The target is a DprA winged helix domain-containing protein from an Acidobacteriota bacterium, and the sequence used may represent just one domain. The site is a largely hydrophobic helical face, bordered by glutamates and by a strand that runs into a short loop. The binder is a nanobody, and both chains are numbered sequentially, without an antibody numbering scheme. All structures and binding effects were computed rather than measured.

Target sequence: MRLALTPETGAESPGAQTASLFQEPSLSPHEKKIYKVLKADEAMHLDEIIEKLELELSSSEIFAAMFELELAGKVKQRPGKNFVRSFSLTCF

Starting nanobody, the first parent sequence: EVQLVESGGGVVQPGGSLRLSCVASRIFSSNSDRAWYRQTPGNQRDWLATIMSNGKTYYADSVKGRFTVSRDNAKNTVYLQMNSLRPEDTALYYCRDMDDGYWGQGTLVTVSS

Structure prediction before any mutation:
């Protein structure tokens, strides 16, 4: 069982155990594409992210979706425009 | 210590224009990438526009054609020109240093008759 998983939370209290609260927040199609190219343990420079997705997403779509991932706690910025997957303790 | 200071917010009628400024303290390089965001009450912050150090610009669809971002490196300042303003543009507007992710404190824009 992933810690924080699967019993999830805010969700994670007994009062939050409705069926809708068990579902993890879904990522948009653009957010999923970005999340898939990122790594959990190695940061990736924004230019590389844009290059890897250039046939699928415009730079503007990447900027918008990257920020949504940041707000959701799924992506963290490192110095120098480097980005890495982030783990949220509330992502169950 | 790093500071970004937004200014130029105020009250304007629908269809009006407003120019926001974002000046960075001496600690920031004048060549950093900068971006504008906004936040309405009860909602998460949204990305609006980015200007790269080389001057290349990018816009969210919601503001494309109405908003223009520009920079003056001699003043370490980035601008957001907002035209054809609508009531839904009412928000706190934030400047962000994109090289390291630092935020300003925001300036309020109210579009109301």
């Amino acid at each position: 069982m992933r810690l924080a998983l699967t019993p999830e939370t805010g969700a994670e209290s007994p009062g939050a155990q409705t069926a809708s609260l068990f579902q993890e927040p879904s990522l948009s199609p653009h957010e999923k594409k970005i999340y898939k190219v990122l790594k959990a343990d190695e940061a990736m420079h924004l230019d590389e992210i844009i290059e890897k997705l250039e046939l699928e997403l415009s730079s503007s779509e990447i900027f918008a979706a990257m920020f949504e991932l940041e707000l959701a706690g799924k992506v963290k910025q490192r110095p120098g425009k480097n980005f890495v997957r982030s783990f949220s303790l509330t992502c169950f | 210590e790093v500071q970004l200071v937004e200014s130029g917010g105020g009250v304007v009628q629908p269809g009006g224009s407003l120019r926001l400024s974002c000046v960075a303290s001496r600690i920031f390089s004048s060549n950093s990438d900068r971006a504008w965001y906004r936040q309405t009450p009860g909602n998460q912050r949204d990305w609006l526009a980015t200007i790269m150090s080389n001057g290349k610009t990018y816009y969210a669809d919601s503001v494309k054609g109405r908003f223009t971002v520009s920079r003056d490196n001699a003043k370490n300042t980035v601008y957001l020109q907002m035209n054809s303003l609508r009531p839904e543009d009412t928000a706190l507007y934030y400047c962000r240093d994109m090289d390291d992710g630092y935020w300003g404190q925001g300036t309020l824009v109210t579009v109301s008759s």

The first design made the substitution R96->N in CDR3, where the arginine formed a salt bridge with target E70. With it installed, the binder was predicted to be far inferior. No reliable pose emerged. Asparagine is neutral and much shorter, so lost charge or lost reach could have been responsible.

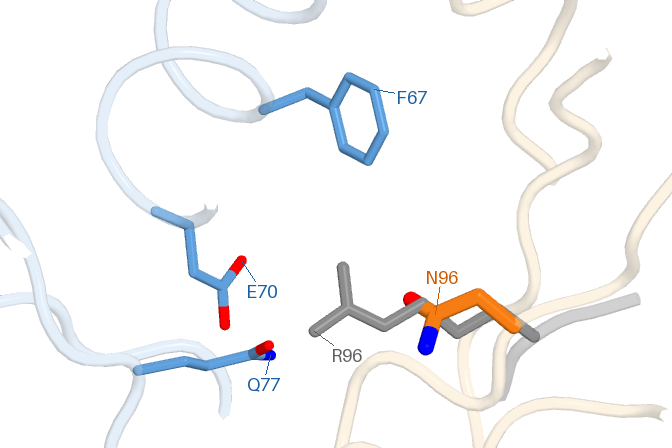
R96->N beside target F67, E70 and Q77, with the old side chain gray, the new one orange and target residues blue. Only one of the repeated predictions is pictured each time, with dashes for its possible hydrogen bonds; the discussion ignores those that don't recur across predictions.

R96->V replaced the same partner of target E70 with a small, branched hydrophobe. This binder greatly underperformed the parent sequence in the prediction and could not be placed with confidence. Valine offers no polar group, which probably suited this polar edge poorly.

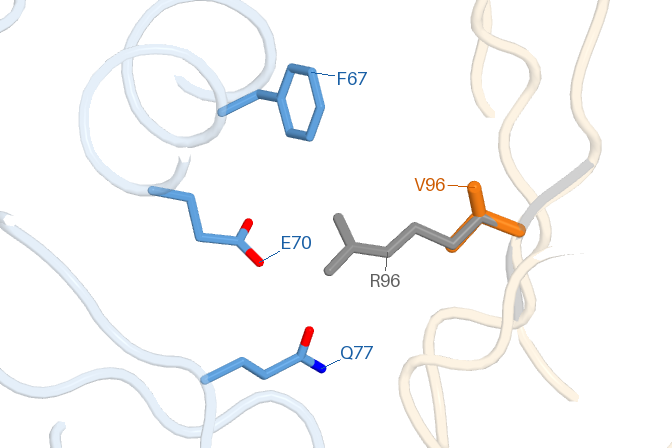
R96->V laid onto the parent's pose, near target F67, E70 and Q77.

R96->W exchanged that salt-bridging arginine for a large aromatic. Relative to the parent sequence, it made the modelled interaction much weaker, again without a dependable pose. Bulk alone evidently could not stand in for arginine.

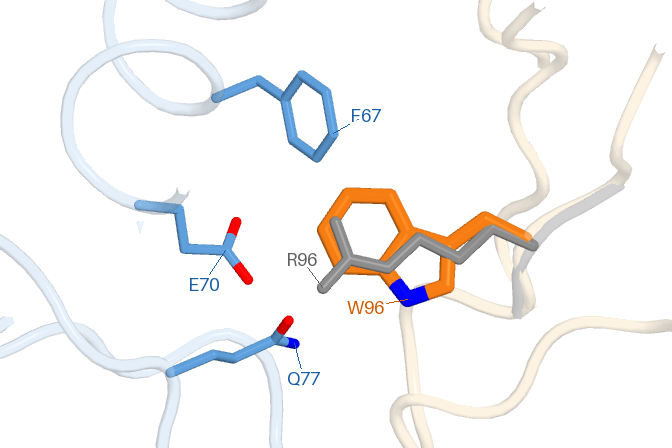
R96->W laid onto the parent's pose, with target F67, E70 and Q77.

In CDR2, Y58->K replaced a ring that lay against target S59 and F63. With lysine installed, the predicted binder was far worse, and its placement was uncertain. A flexible, charged chain is presumably a poor replacement for a flat surface against phenylalanine.

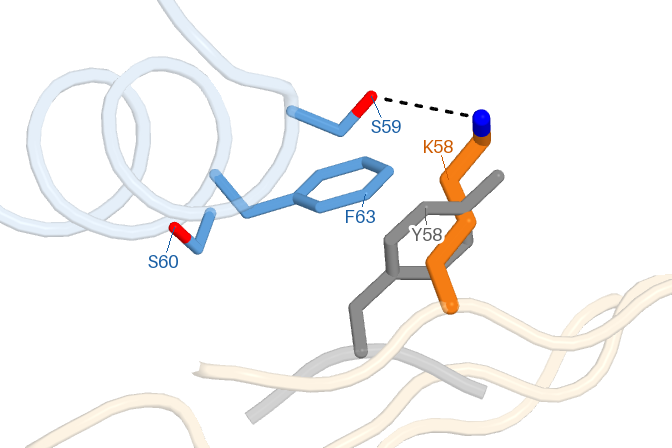
Y58->K beside target S59, S60 and F63.

Next door, Y59->P changed a residue whose backbone hydrogen-bonded to target S60. The binder bearing proline was computed to outperform the parent sequence. The hydrogen bond survived, and binder M52 now packed against target F63. Proline may have stiffened the backbone in a useful conformation. This design became the parent sequence.

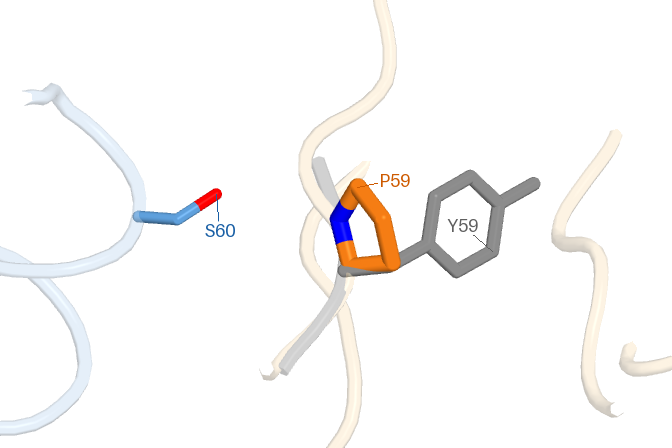
Y59->P beside target S60.

One design combined D33->S, Y58->S, P59->F and D99->A. In CDR1, D33 had packed and formed a salt bridge with target K81. Y58 and P59 had held the target's S59, S60 and F63, while D99 made backbone hydrogen bonds with target G80 and K81. Together, the substitutions made the predicted interaction much weaker. No credible pose remained, and the loss could not be assigned to any one change.

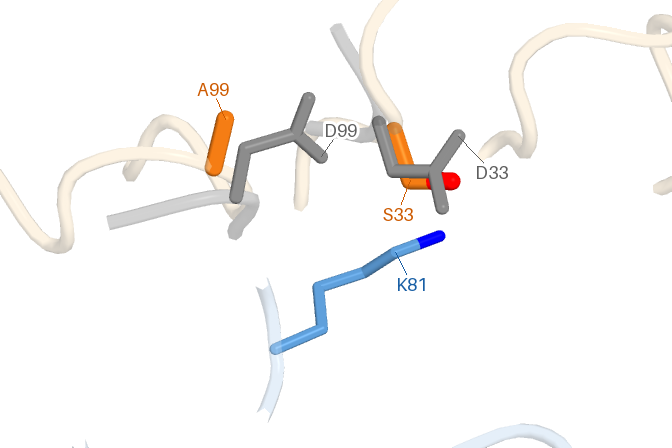
D99->A and D33->S laid onto the parent's pose, beside target K81.

D33->N alone neutralized the aspartate paired with target K81. With it installed, the binder was expected to be far inferior. N33 still packed against the lysine, but the salt bridge was gone, as was the bond from binder P59 to target S60. Losing a polar link to K81 with nothing to replace it may have unsettled the interface.

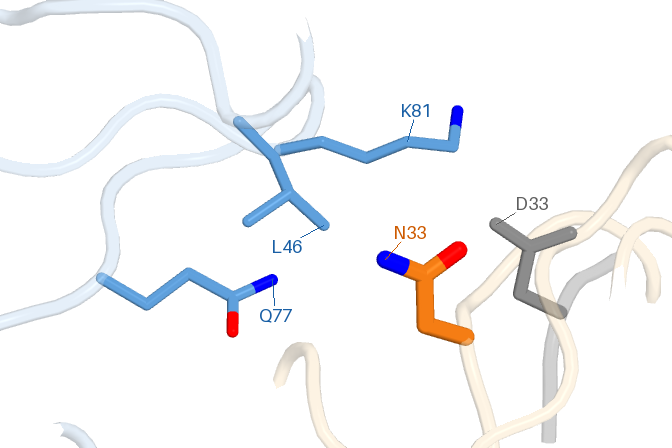
D33->N among target L46, Q77 and K81.

Y58->W was then combined with D99->S, D100->E and G101->A. Y58 had covered target S59 and F63, D99 and D100 had bonded to the backbone of the target's G80–K81 loop, and G101 had only grazed target Q77. This binder underperformed the parent sequence in the model. W58 kept the ring's contacts, A101 packed against Q77, and binder M98 reached K81. However, S99 bonded only to G80, and E100 merely brushed target P79. A looser hold on the loop might explain the decline, though no substitution was isolated.

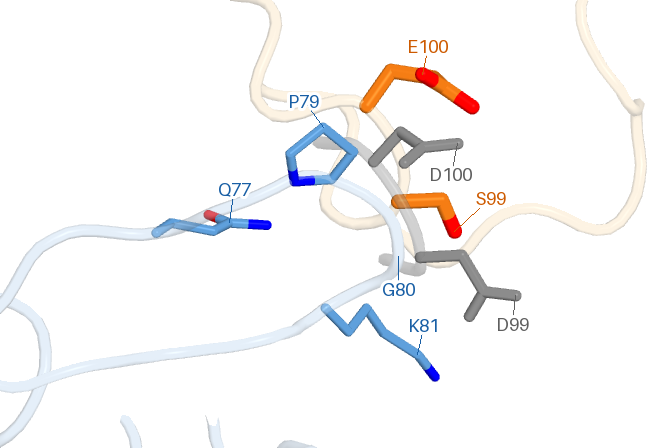
D99->S and D100->E beside target Q77, P79, G80 and K81.

The next design carried D33->T, Y58->F, M98->W and D100->T. The old residues had, respectively, paired with target K81, covered S59 and F63, made a backbone hydrogen bond with Q77, and bonded to the backbone of G80. Relative to the parent sequence, the set strengthened the predicted interaction.

T33 packed against K81 and hydrogen-bonded to it, so a neutral residue could serve here. F58 retained the tyrosine's contacts, and W98 kept the Q77 bond while spreading across target L46, F63 and K81. T100 made no persistent contact, and the binder lost M52's packing on F63 and D99's backbone bond to K81. The added hydrophobic burial plausibly outweighed those losses, but the gain belonged to the set, and all four were carried forward.

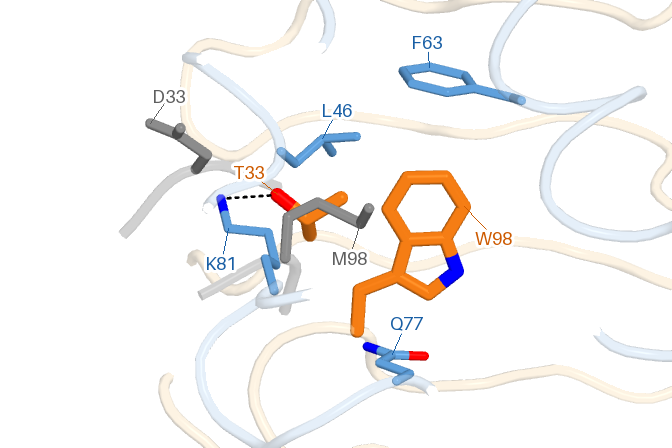
M98->W and D33->T among target L46, F63, Q77 and K81.

T33->S, F58->S, R96->Y and G101->K came together. T33 had held target K81, F58 had covered S59 and F63, and R96 had bonded to E70 and now Q77 too, whereas G101 had no lasting contact. With these installed, the binder was predicted to be far inferior. It had no trustworthy pose. Positions 58 and 96 had both been sensitive before, but the causes could not be separated.

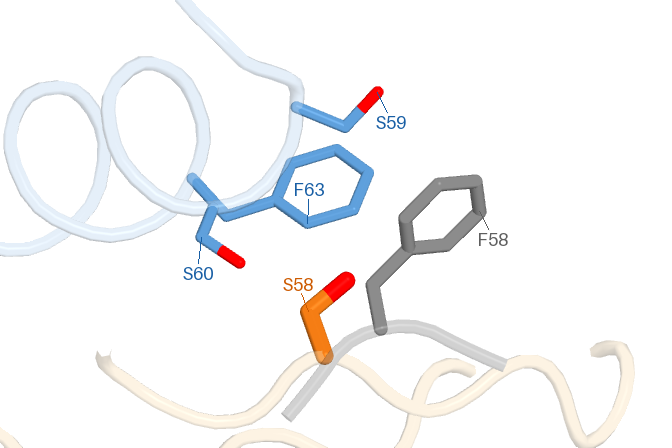
F58->S beside target S59, S60 and F63.

G101->I alone gave a side chain to that unengaged CDR3 position. The resulting binder outperformed the parent sequence in the calculation. I101 lay along target Q77, R78 and P79, probably finding nonpolar surface in the proline ring and the stems of the polar side chains. Binder R96 and W98 both gained packing on Q77, and W98 shifted its backbone bond from Q77 to K81, while framework W103 left target F67. This became the parent sequence.

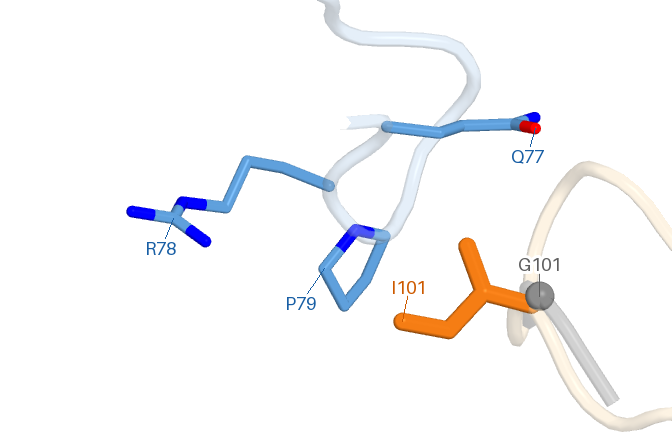
G101->I along target Q77, R78 and P79.

W98->M restored methionine where tryptophan had packed on target L46, F63 and Q77 and bonded to the K81 backbone. The substitution weakened the modelled interaction. M98 made a backbone bond with Q77 and, along with binder D99, packed on K81, but it left L46 and F63, and binder R96 lost its packing on Q77. This single reversion suggested that the broad indole mattered in its own right.

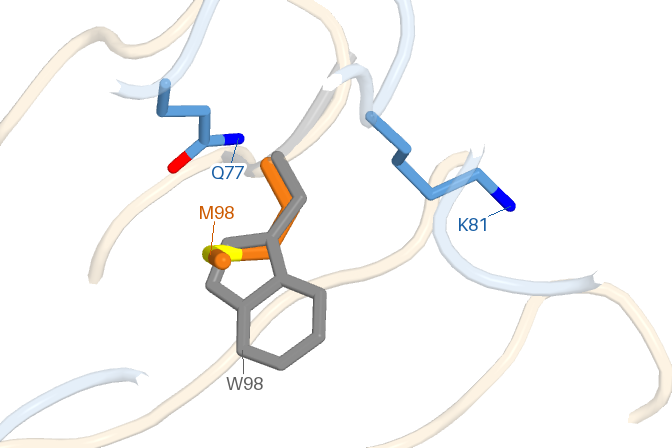
W98->M near target Q77 and K81, with the old binder laid onto the new pose.

T33->W enlarged the residue that packed against and hydrogen-bonded to target K81. With it installed, the predicted binder was much poorer. W33 reached target L46 and F63 and still touched K81, but without the hydrogen bond. Despite new polar bonds from binder W98 and D99, CDR3 lost packing on target Q77 and R78. The new ring probably competed with W98 for the same patch.

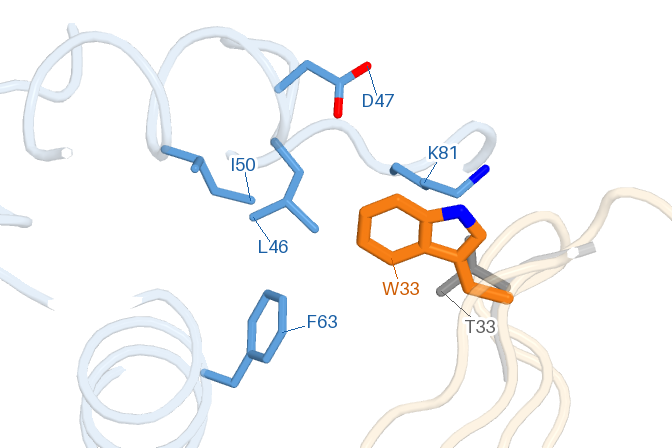
T33->W among target L46, D47, I50, F63 and K81.

S53->T altered a CDR2 residue that only skimmed target K81. This binder was predicted to perform like the parent sequence and was not kept. Threonine's contact was equally marginal, so its extra methyl apparently found little to do.

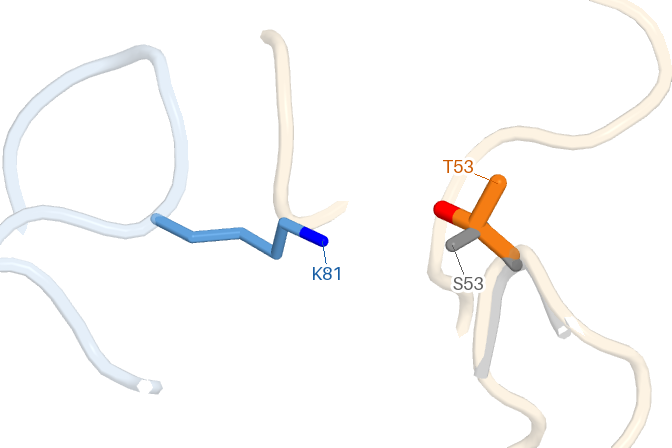
S53->T near target K81.

R96->H replaced the arginine that now paired with target E70 and both packed and hydrogen-bonded with Q77. It left the computed interaction about as strong as before, and arginine was retained. H96 kept only the Q77 hydrogen bond. Binder W98 and I101 lost some packing, while D99 gained contact with target K81 and framework D46 was no longer close to the like-charged target E68. The salt bridge was therefore dispensable in this model. Histidine's polar contact may have sufficed, or the improved parent may have been more forgiving than the starting sequence.

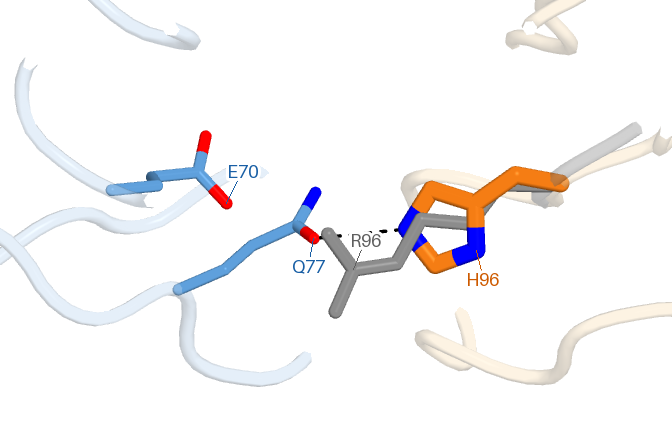
R96->H beside target E70 and Q77.

S53->N lengthened the serine at the fringe of target K81. With asparagine installed, the binder was expected to be equivalent, and the parent sequence stayed. N53 did hydrogen-bond to K81, but a bond at the rim may gain little over bonding to water.

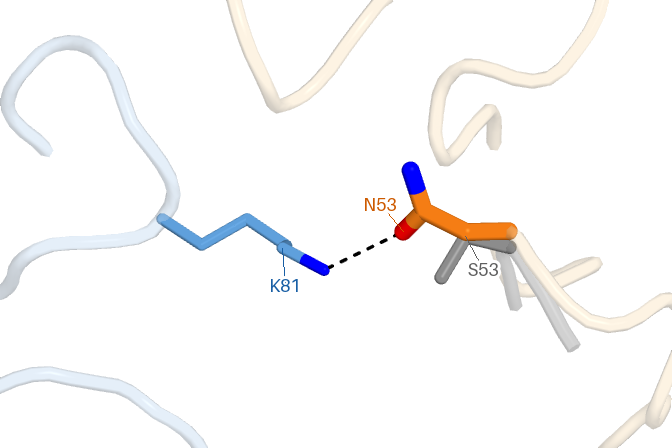
S53->N beside target K81.

F58->Y, P59->Y, W98->M and I101->G together restored starting residues. F58 and P59 had held target S59, S60 and F63, W98 had engaged L46, F63, Q77 and K81, and I101 had covered Q77 through P79. This binder fell far below the parent sequence in the prediction. Y58 kept its contacts, but Y59 and G101 scarcely met the target, and M98 made only a backbone bond with Q77. A new salt bridge from binder D99 to K81 and reshuffled framework contacts apparently could not compensate. The result agreed with the individual comparisons at positions 59, 98 and 101.

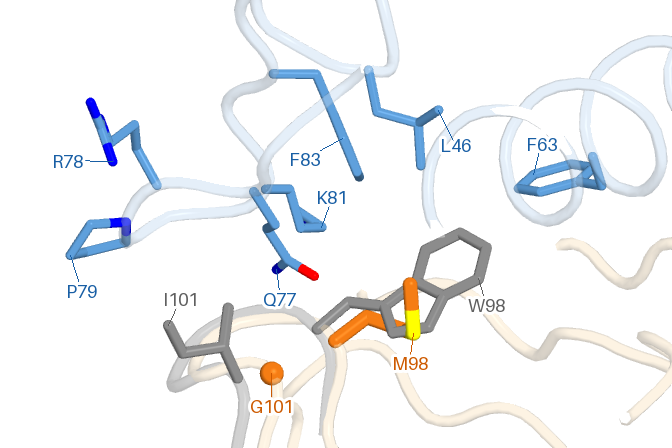
W98->M and I101->G among target L46, F63, Q77, R78, P79, K81 and F83.

The best design overall carried D33->T, Y58->F, Y59->P, M98->W, D100->T and G101->I. It had a confidently modelled interface and was predicted to bind far better than the starting nanobody.

Final sequence: EVQLVESGGGVVQPGGSLRLSCVASRIFSSNSTRAWYRQTPGNQRDWLATIMSNGKTFPADSVKGRFTVSRDNAKNTVYLQMNSLRPEDTALYYCRDWDTIYWGQGTLVTVSS

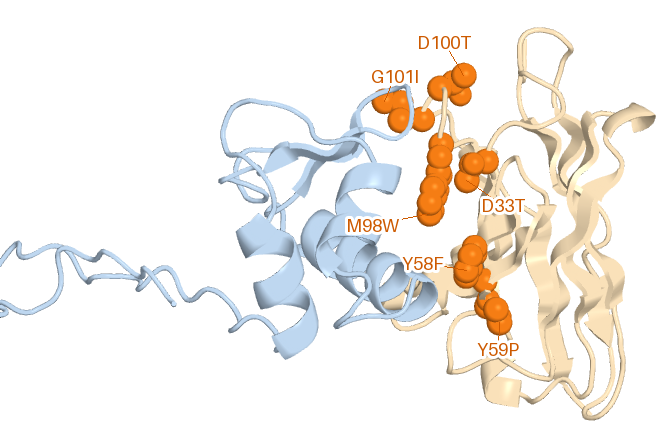
The final complex, with the target pale blue, the binder pale orange and side chains that differ from the start as orange spheres.

Overall, the predictions favored broad hydrophobic coverage with a few polar anchors. Binder Y37, R45, W47 and T50, never varied, covered the helical face around target F63 and F67. The preferred additions were proline at binder position 59, tryptophan at 98 against target L46 and F63, and isoleucine at 101 along target Q77 to P79. Position 58 favored phenylalanine or tyrosine against F63. Position 33 favored a compact residue bonding to target K81, and position 96 favored arginine or, in the improved background, histidine bonding to target Q77. Binder D99 held the target loop through its backbone, while changes at 53 made little difference. The predictions argued against lysine at 58, asparagine or tryptophan at 33, and asparagine, valine or tryptophan at 96, and against giving up the packing at 98 and 101.